The target is pyrimidine/purine nucleoside phosphorylase from Rhodocyclales.

Target sequence: MTEKTLIEGVSVAKEANVYFGGKCVSHNLTLADGTRKSVGVVLPATLTFTTASPEVMEIVAGACSVRMGGDAEWRSFEAGQTFKVAGSSSFDIQVVGSPMHYVCHFG

Starting antibody Fv, numbered sequentially along each chain: VH: EVQLVESGGGVVQPGGSLRLSCAASGFTFSLYVMHWVRQAPGKGLEWVSVIFPGGGETYYADSVKGRFSISRDDSKNSLYLQMNSLRTEDTALYYCAKDKPFSPNDPDYDPGEMDVWGQGTTVTVSS VL: QSVLTQPPSASGTPGQRVTISCSGSSSIMDNGGINWYQQLPGTAPKLLIYSNKERPSGVPDRFSGSKSGTSASLAISGLQSEDEADYYCAAGDRRGIYVFGGGTKLTVL

Predicted complex (target, then binder):
């Protein structure tokens, strides 16, 4: 229950990442086993993210629409859903109205 | 086939202004971090400014803060440097340089891999 | 501002190994990888080494990079006359704020 909304026992980088003129803000996390993640917020905007490594985007709160690089179609995601992105790729993410909160998993 | 071509250099008096342009081709310009770097005659390389994609962040060397403004127009594949209140020490060859794509979620993201440079455009500030 | 320090010159004869050093404060050296650029006379700089030791496509393996503590090195083995150039180390932070070393003029005797 509360475990679904919490990541426990982590080191949090104190300085936030502030991207896209403030439309995306995130913090890097390091778990006890050395696993790295980020937690972030996307404000209402349409943004393009590129990837180095494969990513799994977990939507924690709010909603978004996503279009993978090269695709024409948007897909909607809301809290509890995930989408995967290949490494060395890109995706467009659109947030409308309310902020969307996410966890980015690497690998 | 990846190319950067600078233009807009010239001779100006101290206190004057110039606007440099950089035309990009052969890559998806809108995804990439871009830089300006300069080199005074007979001197080493000096980093000037960086701009991130998507209306993103800009940063400047202390020597140019408040006087220079970097911008981009992704629809025209173009990078710009507006230089105001020019000084004699701004005399240099100005390069446009391409970094790597911006990966905001990569915790190891480390910009500064400037793998393609233009030929440069010369700015001379003299009275 | 942060400073990266290089010897102003280096020299060697064809076939030899030459090493160029680069040092800086821990804040620069620990913040990201050290990159190296080659600048042949009258040309734009070329990325030679990134992330301390990685070579871009087209850079021969006789160029190698390393980093230990607050010091980084570029090594050139099998020195050739066309290696005569200026060499710059460089580093930056996650914001893309960047600094070049003062440069090392390599002469091939």
């Amino acid at each position: 229950m509360t475990e679904k909304t919490l990541i426990e026992g982590v080191s949090v980088a104190k300085e936030a990442n502030v991207y896209f003129g403030g439309k995306c803000v995130s913090h890097n996390l390091t778990l006890a086993d050395g696993t790295r993640k980020s937690v972030g917020v996307v404000l209402p905007a349409t943004l393009t993210f590129t990837t180095a490594s494969p990513e799994v985007m977990e939507i924690v709160a709010g909603a978004c629409s996503v279009r993978m690089g090269g695709d024409a179609e948007w897909r909607s995601f809301e809290a509890g859903q995930t989408f995967k992105v290949a490494g060395s790729s890109s995706f467009d993410i659109q947030v409308v109205g309310s902020p969307m909160h996410y966890v980015c998993h690497f690998g | 086939e990846v190319q950067l071509v600078e233009s807009g250099g010239g001779v100006v008096q101290p206190g004057g202004s110039l606007r440099l342009s950089c035309a990009a081709s052969g890559f998806t310009f809108s995804l990439y971090v871009m830089h300006w770097v300069r080199q005074a005659p007979g001197k080493g390389l000096e980093w000037v400014s960086v701009i991130f994609p998507g209306g993103g962040e800009t940063y400047y060397a202390d020597s140019v803060k408040g006087r220079f403004s970097i911008s981009r127009d992704d629809s025209k594949n173009s990078l710009y440097l507006q230089m105001n209140s020019l000084r004699t020490e701004d005399t240099a060859l100005y390069y446009c340089a391409k970094d790597k794509p911006f990966s905001p979620n990569d915790p190891d993201y480390d910009p500064g891999e400037m793998d393609v440079w233009g030929q440069g455009t010369t700015v001379t500030v003299s009275s | 501002q942060s400073v990266l320090t290089q010897p102003p010159s280096a020299s060697g004869t064809p076939g030899q190994r030459v090493t160029i050093s680069c040092s800086g404060s821990s804040s620069i050296m620990d913040n990201g990888g050290i990159n190296w650029y080659q600048q042949l006379p009258g040309t734009a700089p070329k990325l030679l080494i990134y992330s301390n030791k990685e070579r871009p496509s087209g850079v021969p393996d006789r160029f190698s990079g390393s980093k230990s503590g607050t010091s980084a090195s570029l090594a050139i083995s099998g020195l050739q006359s066309e290696d005569e150039a200026d060499y710059y180390c460089a580093a930056g932070d996650r914001r893309g704020i960047y600094v070049f070393g003062g440069g090392t003029k390599l002469t091939v005797l």

All structures and binding effects here are computed predictions, not measurements.

## Mutant 1: heavy 53

Heavy Pro53, in CDR-H2, only grazes target Phe20. True or false: changing Pro53 to Thr is predicted to cost binding.

Result: False; predicted binding rises greatly, and this becomes the working design. Thr53 lies against target Thr50 and hydrogen-bonds to it, which proline's side chain cannot do. That bond probably helps, though neighboring contacts also shift.

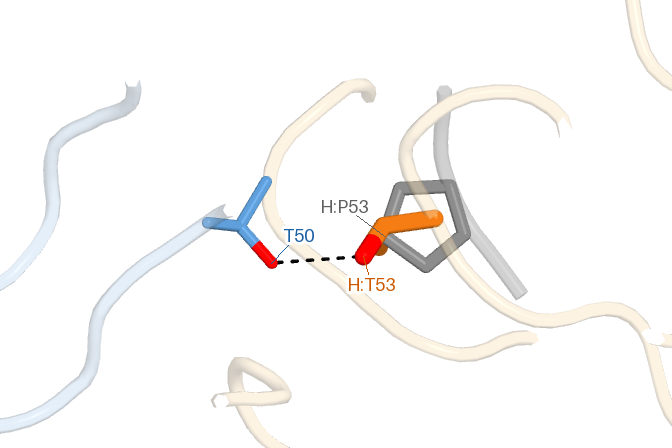
Heavy Pro53 to Thr beside target Thr50, with the old side chain in gray (laid onto the new pose), the new in orange and the target in blue. In every panel, a dashed line is a polar contact in that particular model; only those that persist from model to model count as bonds in the text.

## Mutant 2: light 94

Light Arg94, in CDR-L3, hydrogen-bonds to target Asn17. Is Arg94 to Leu expected to enhance or reduce affinity?

Result: It is expected to reduce it sharply, so Arg94 stays. Leucine just brushes target Glu15, and probably lacks the reach and polar tip this site needs.

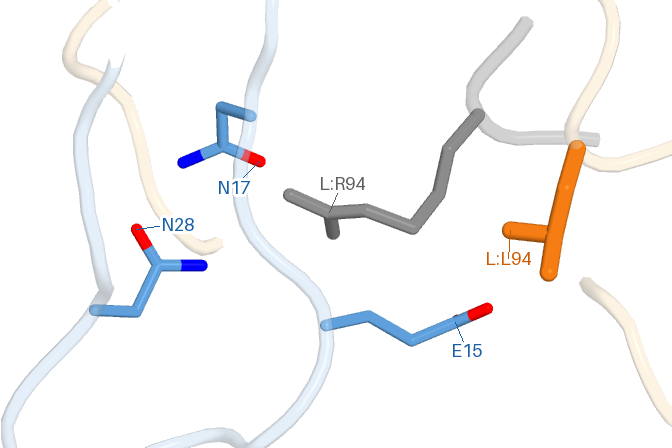
Light Arg94 to Leu near target Glu15, Asn17 and Asn28.

## Mutant 3: heavy 105 and 106

In CDR-H3, heavy Asn105 hydrogen-bonds to target Ser38, Glu55 and Tyr102 and rests against Tyr102 and Cys104. Heavy Asp106 skims target Phe106. Would Asn105 to Val plus Asp106 to Asn leave predicted binding unaffected?

Result: No, it drops steeply, and both changes are discarded. The mutant has no reliable pose. Valine cannot make asparagine's side-chain hydrogen bonds, but the lost charge at 106 may matter too.

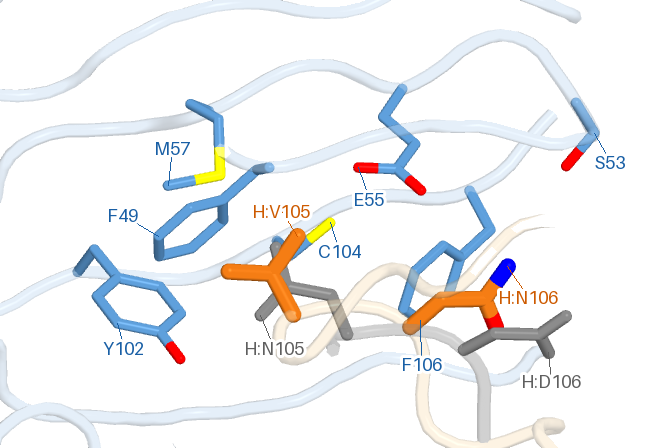
Heavy Asn105 to Val and Asp106 to Asn near target Glu55, Tyr102, Cys104 and Phe106.

## Mutant 4: heavy 54

Heavy Gly54, in CDR-H2, lightly touches target Phe20 and Thr48. If the working design acquires Gly54 to Asn, which way does predicted binding move?

Result: Far downward, so Gly54 stays. No dependable pose emerges. A side chain may not fit here, or the loop may need glycine's backbone freedom.

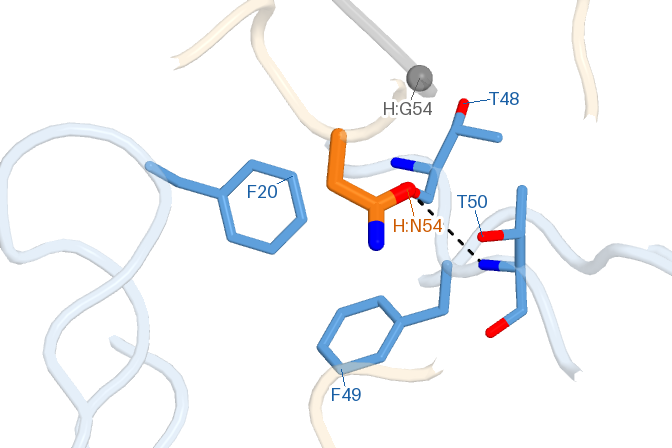
Heavy Gly54 to Asn near target Phe20, Thr48 and Thr50.

## Mutant 5: light 94

Light Arg94 still hydrogen-bonds to target Asn17. What happens to predicted binding with Arg94 to Tyr?

Result: It falls a long way, and Arg94 is kept. Tyrosine finds no lasting contact, and several heavy-chain contacts disappear. Together with the leucine result, this suggests that bulk cannot replace arginine's flexible, charged side chain.

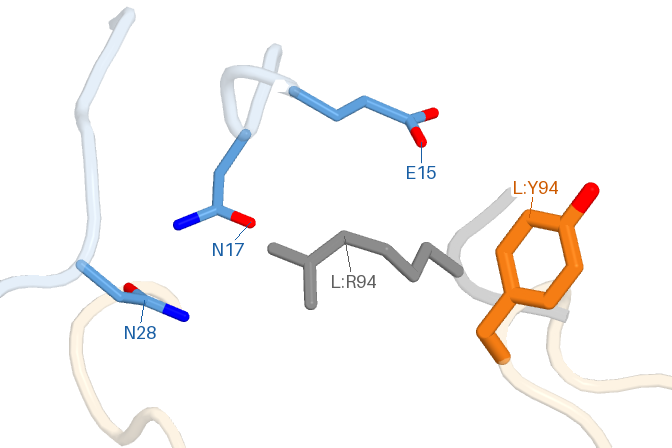
Light Arg94 to Tyr near target Glu15, Asn17 and Asn28.

## Mutant 6: heavy 103 and light 95

Heavy Ser103, in CDR-H3, hydrogen-bonds to target Glu55, while light Arg95, in CDR-L3, has no consistent partner. True or false: Ser103 to Glu plus Arg95 to Tyr is predicted to cost binding.

Result: True, and the predicted loss is large, so neither is kept. Glu103 contacts target Thr51 and Ala52, and Tyr95 contacts target Val18 and Tyr19, each making a hydrogen bond to the target's backbone. However, the bonds from heavy 103 to Glu55 and from heavy Thr53 to target Thr50 vanish. An acid near Glu55 may be unfavorable, though neither change is tested alone.

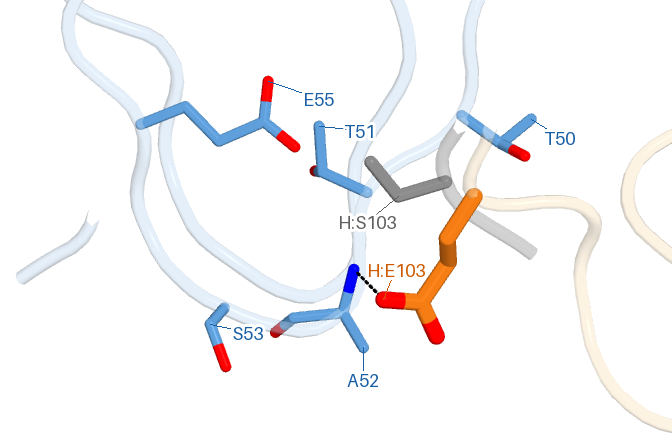
Heavy Ser103 to Glu near target Thr51, Ala52 and Glu55.

## Mutant 7: heavy 57 and 104

Heavy Glu57, in CDR-H2, hydrogen-bonds to the backbone of target Phe20 and Gly21. Heavy Pro104, in CDR-H3, sits against target Tyr19, Phe20 and Phe49, its backbone bonding to Tyr19. Is Glu57 to Asp plus Pro104 to Tyr expected to enhance or reduce affinity?

Result: It is expected to enhance it, and both join the working design. Asp57 keeps both bonds and also nestles against Phe20. Tyr104 meets the same three aromatics and makes a backbone-to-backbone hydrogen bond with target Thr50. An aromatic ring plausibly suits this patch, but either change could supply the gain.

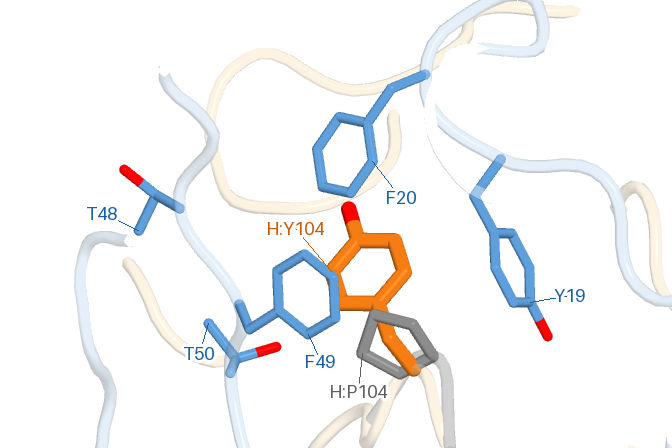
Heavy Pro104 to Tyr among target Tyr19, Phe20, Phe49 and Thr50.

## Mutant 8: heavy 101 and 108

In CDR-H3, heavy Pro101 hardly reaches target Ala52, and heavy Asp108 forms a salt bridge with target Arg36. Would Pro101 to Ile plus Asp108 to Glu leave predicted binding unaffected?

Result: No, it rises, and both are carried forward. Ile101 fits against target Ala52 and Ser88. Glu108 lies along Arg36, which now forms a salt bridge with heavy Asp106. Fuller packing and the rearranged charges may both contribute.

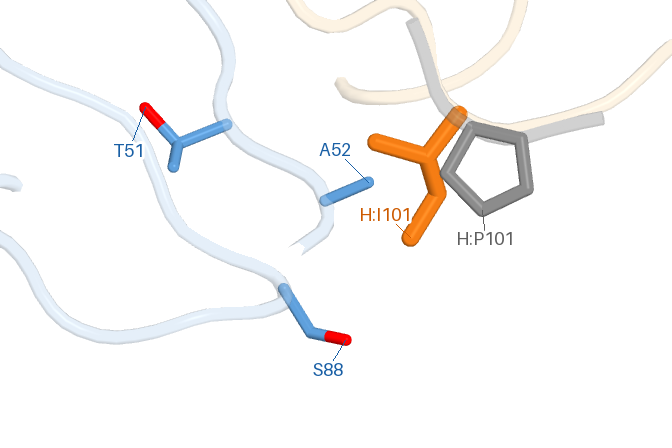
Heavy Pro101 to Ile beside target Thr51, Ala52 and Ser88.

## Mutant 9: heavy 105 and 106

Heavy Asn105 hydrogen-bonds to target Ser38, Glu55 and Tyr102 and touches Phe49 and Cys104. Heavy Asp106 pairs with target Arg36 and contacts Phe106. With Asn105 to Gly plus Asp106 to Thr, which way does predicted binding move?

Result: Steeply downward, so both are dropped. The mutant cannot be placed with confidence. Removing a well-connected amide and a salt-bridging acid together probably undermines the loop's hold.

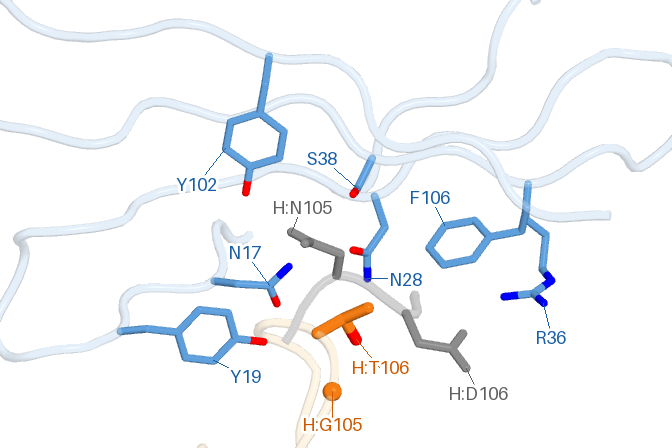
Heavy Asn105 to Gly and Asp106 to Thr, laid onto the earlier pose, near target Arg36, Ser38, Tyr102 and Phe106.

## Mutant 10: light 31

Light Asn31, in CDR-L1, makes no stable contact with the target. What happens to predicted binding with Asn31 to Arg?

Result: It goes up, and Arg31 enters the working design. It forms a salt bridge with target Glu15, which light Arg95 now also engages. A long, positive side chain seems to reach an acid that asparagine leaves unused.

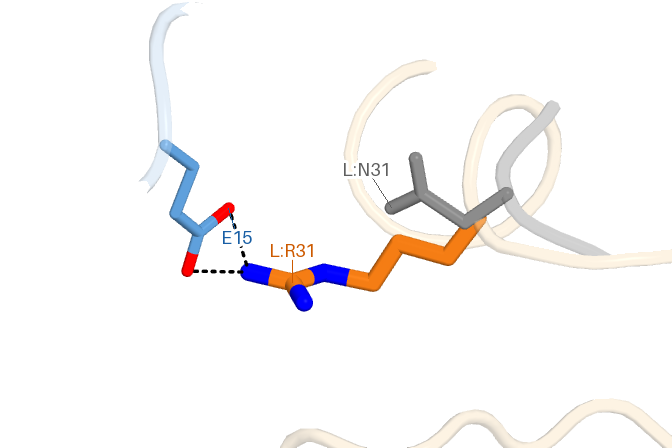
Light Asn31 to Arg beside target Glu15.

## Mutant 11: light 95

Light Arg95 forms a salt bridge with target Glu15 and hydrogen-bonds to Asn17 and the backbone of Glu15 and Ala16. True or false: Arg95 to Glu is predicted to cost binding.

Result: True, predicted binding falls, and Arg95 stays. Glu95 makes only a hydrogen bond to the backbone of target Val18. The likely cost is losing arginine's network and placing a negative charge near Glu15.

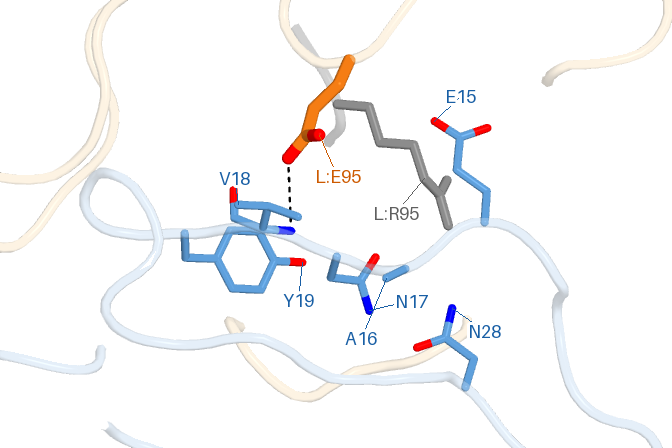
Light Arg95 to Glu near target Glu15, Ala16, Asn17 and Val18.

## Mutant 12: heavy 109 and light 95

Heavy Tyr109, in CDR-H3, leans on target Ala52, and light Arg95 bonds to target Glu15, Ala16 and Asn17. Is Tyr109 to Phe plus Arg95 to Lys expected to enhance or reduce affinity?

Result: It is expected to reduce it, so neither is adopted. Phe109 still contacts Ala52, but Lys95 only grazes Glu15 and Ala16. Lysine may be unable to reproduce arginine's multiple bonds despite its charge, though the missing tyrosine hydroxyl could also count.

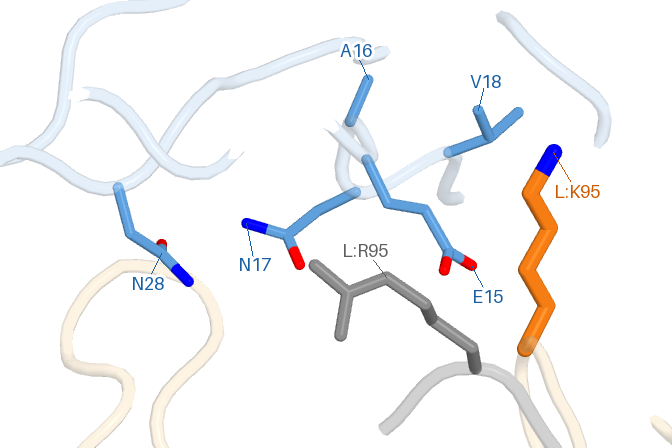
Light Arg95 to Lys near target Glu15, Ala16 and Asn17.

## Mutant 13: heavy 103 and 106

Heavy Ser103 touches target Thr51 and Ala52 and hydrogen-bonds to Glu55. Heavy Asp106 pairs with target Arg36, contacts Phe106 and hydrogen-bonds to Ser53. Would Ser103 to Asn plus Asp106 to Glu leave predicted binding unaffected?

Result: No, it drops, and the working design stands. Asn103 keeps its packing but loses the Glu55 bond, while Glu106 keeps only the salt bridge. Either longer side chain may be misaligned with its partners.

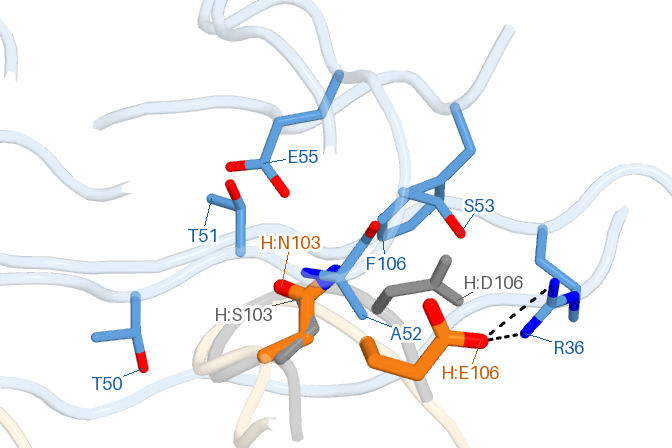
Heavy Ser103 to Asn and Asp106 to Glu near target Arg36, Ala52, Ser53 and Glu55.

## Mutant 14: heavy 31 and 106

Heavy Leu31, in CDR-H1, rests on target Thr50, Ser88 and Ser89, while heavy Asp106 engages target Arg36, Ser53 and Phe106. With Leu31 to Ile plus Asp106 to Met, which way does predicted binding move?

Result: Sharply downward, and both are set aside. There is no trustworthy pose. Methionine cannot form the salt bridge, a plausible cause, but isoleucine's different branching may contribute.

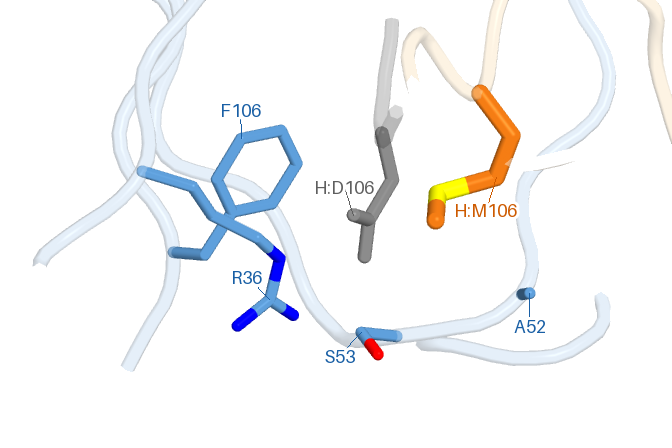
Heavy Asp106 to Met, laid onto the earlier pose, near target Arg36, Ser53 and Phe106.

## Mutant 15: heavy 106

Heavy Asp106 retains its contacts with target Arg36, Ser53 and Phe106. What happens to predicted binding with Asp106 to Tyr alone?

Result: It falls greatly, so Asp106 stays. The pose is too uncertain to read contacts from. This single change shows that position 106 matters in itself, probably because a compact acid suits Arg36 better than a bulky, neutral ring.

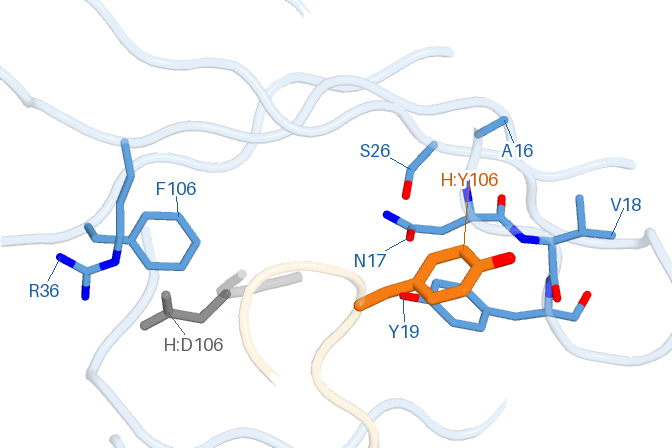
Heavy Asp106 to Tyr, laid onto the earlier pose, near target Tyr19, Arg36 and Phe106.

## The final design

The best design is mutant 10, with a confidently modelled interface and far better predicted binding than the start. It carries heavy Pro53 to Thr, Glu57 to Asp, Pro101 to Ile, Pro104 to Tyr and Asp108 to Glu, plus light Asn31 to Arg.

Final sequence: VH: EVQLVESGGGVVQPGGSLRLSCAASGFTFSLYVMHWVRQAPGKGLEWVSVIFTGGGDTYYADSVKGRFSISRDDSKNSLYLQMNSLRTEDTALYYCAKDKIFSYNDPEYDPGEMDVWGQGTTVTVSS VL: QSVLTQPPSASGTPGQRVTISCSGSSSIMDRGGINWYQQLPGTAPKLLIYSNKERPSGVPDRFSGSKSGTSASLAISGLQSEDEADYYCAAGDRRGIYVFGGGTKLTVL

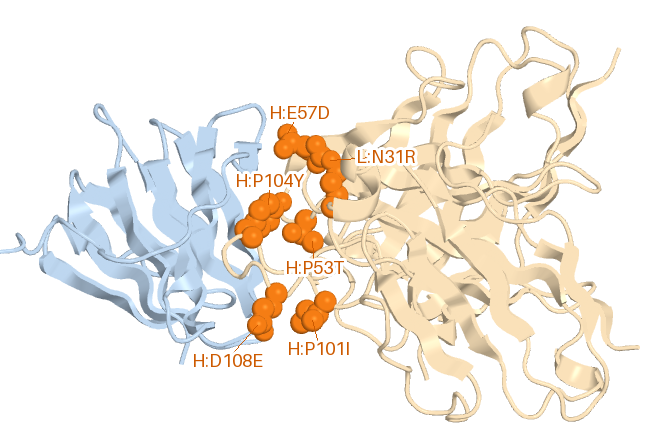
The final complex, with the target in pale blue, the binder in pale orange and the changed side chains as orange spheres.

## What this target wants

CDR-H3 carries most of the modelled interface. The predictions favor a small hydroxyl at heavy 103 for target Glu55, an amide at heavy 105 for target Tyr102, and acids at heavy 106 and 108 for target Arg36. They also favor tyrosine at heavy 104 against target Tyr19, Phe20 and Phe49, and isoleucine at heavy 101 against target Ala52 and Ser88. Of these positions, only 106 is tested alone.

Around that loop, the predictions favor threonine at heavy 53 and leucine at heavy 31 on target Thr50, and aspartate at heavy 57 by the backbone of target Phe20 and Gly21, though the last two rest on paired changes. Arginines at light 31, 94 and 95 suit the target's stretch from Glu15 to Tyr19.

The predictions argue against adding a side chain at heavy 54, enlarging heavy 103, or replacing heavy Asn105, heavy Asp106, light Arg94 or light Arg95. Even substitutes that keep the charge lose bonds at heavy 106 and light 95, so length and shape appear to matter as well.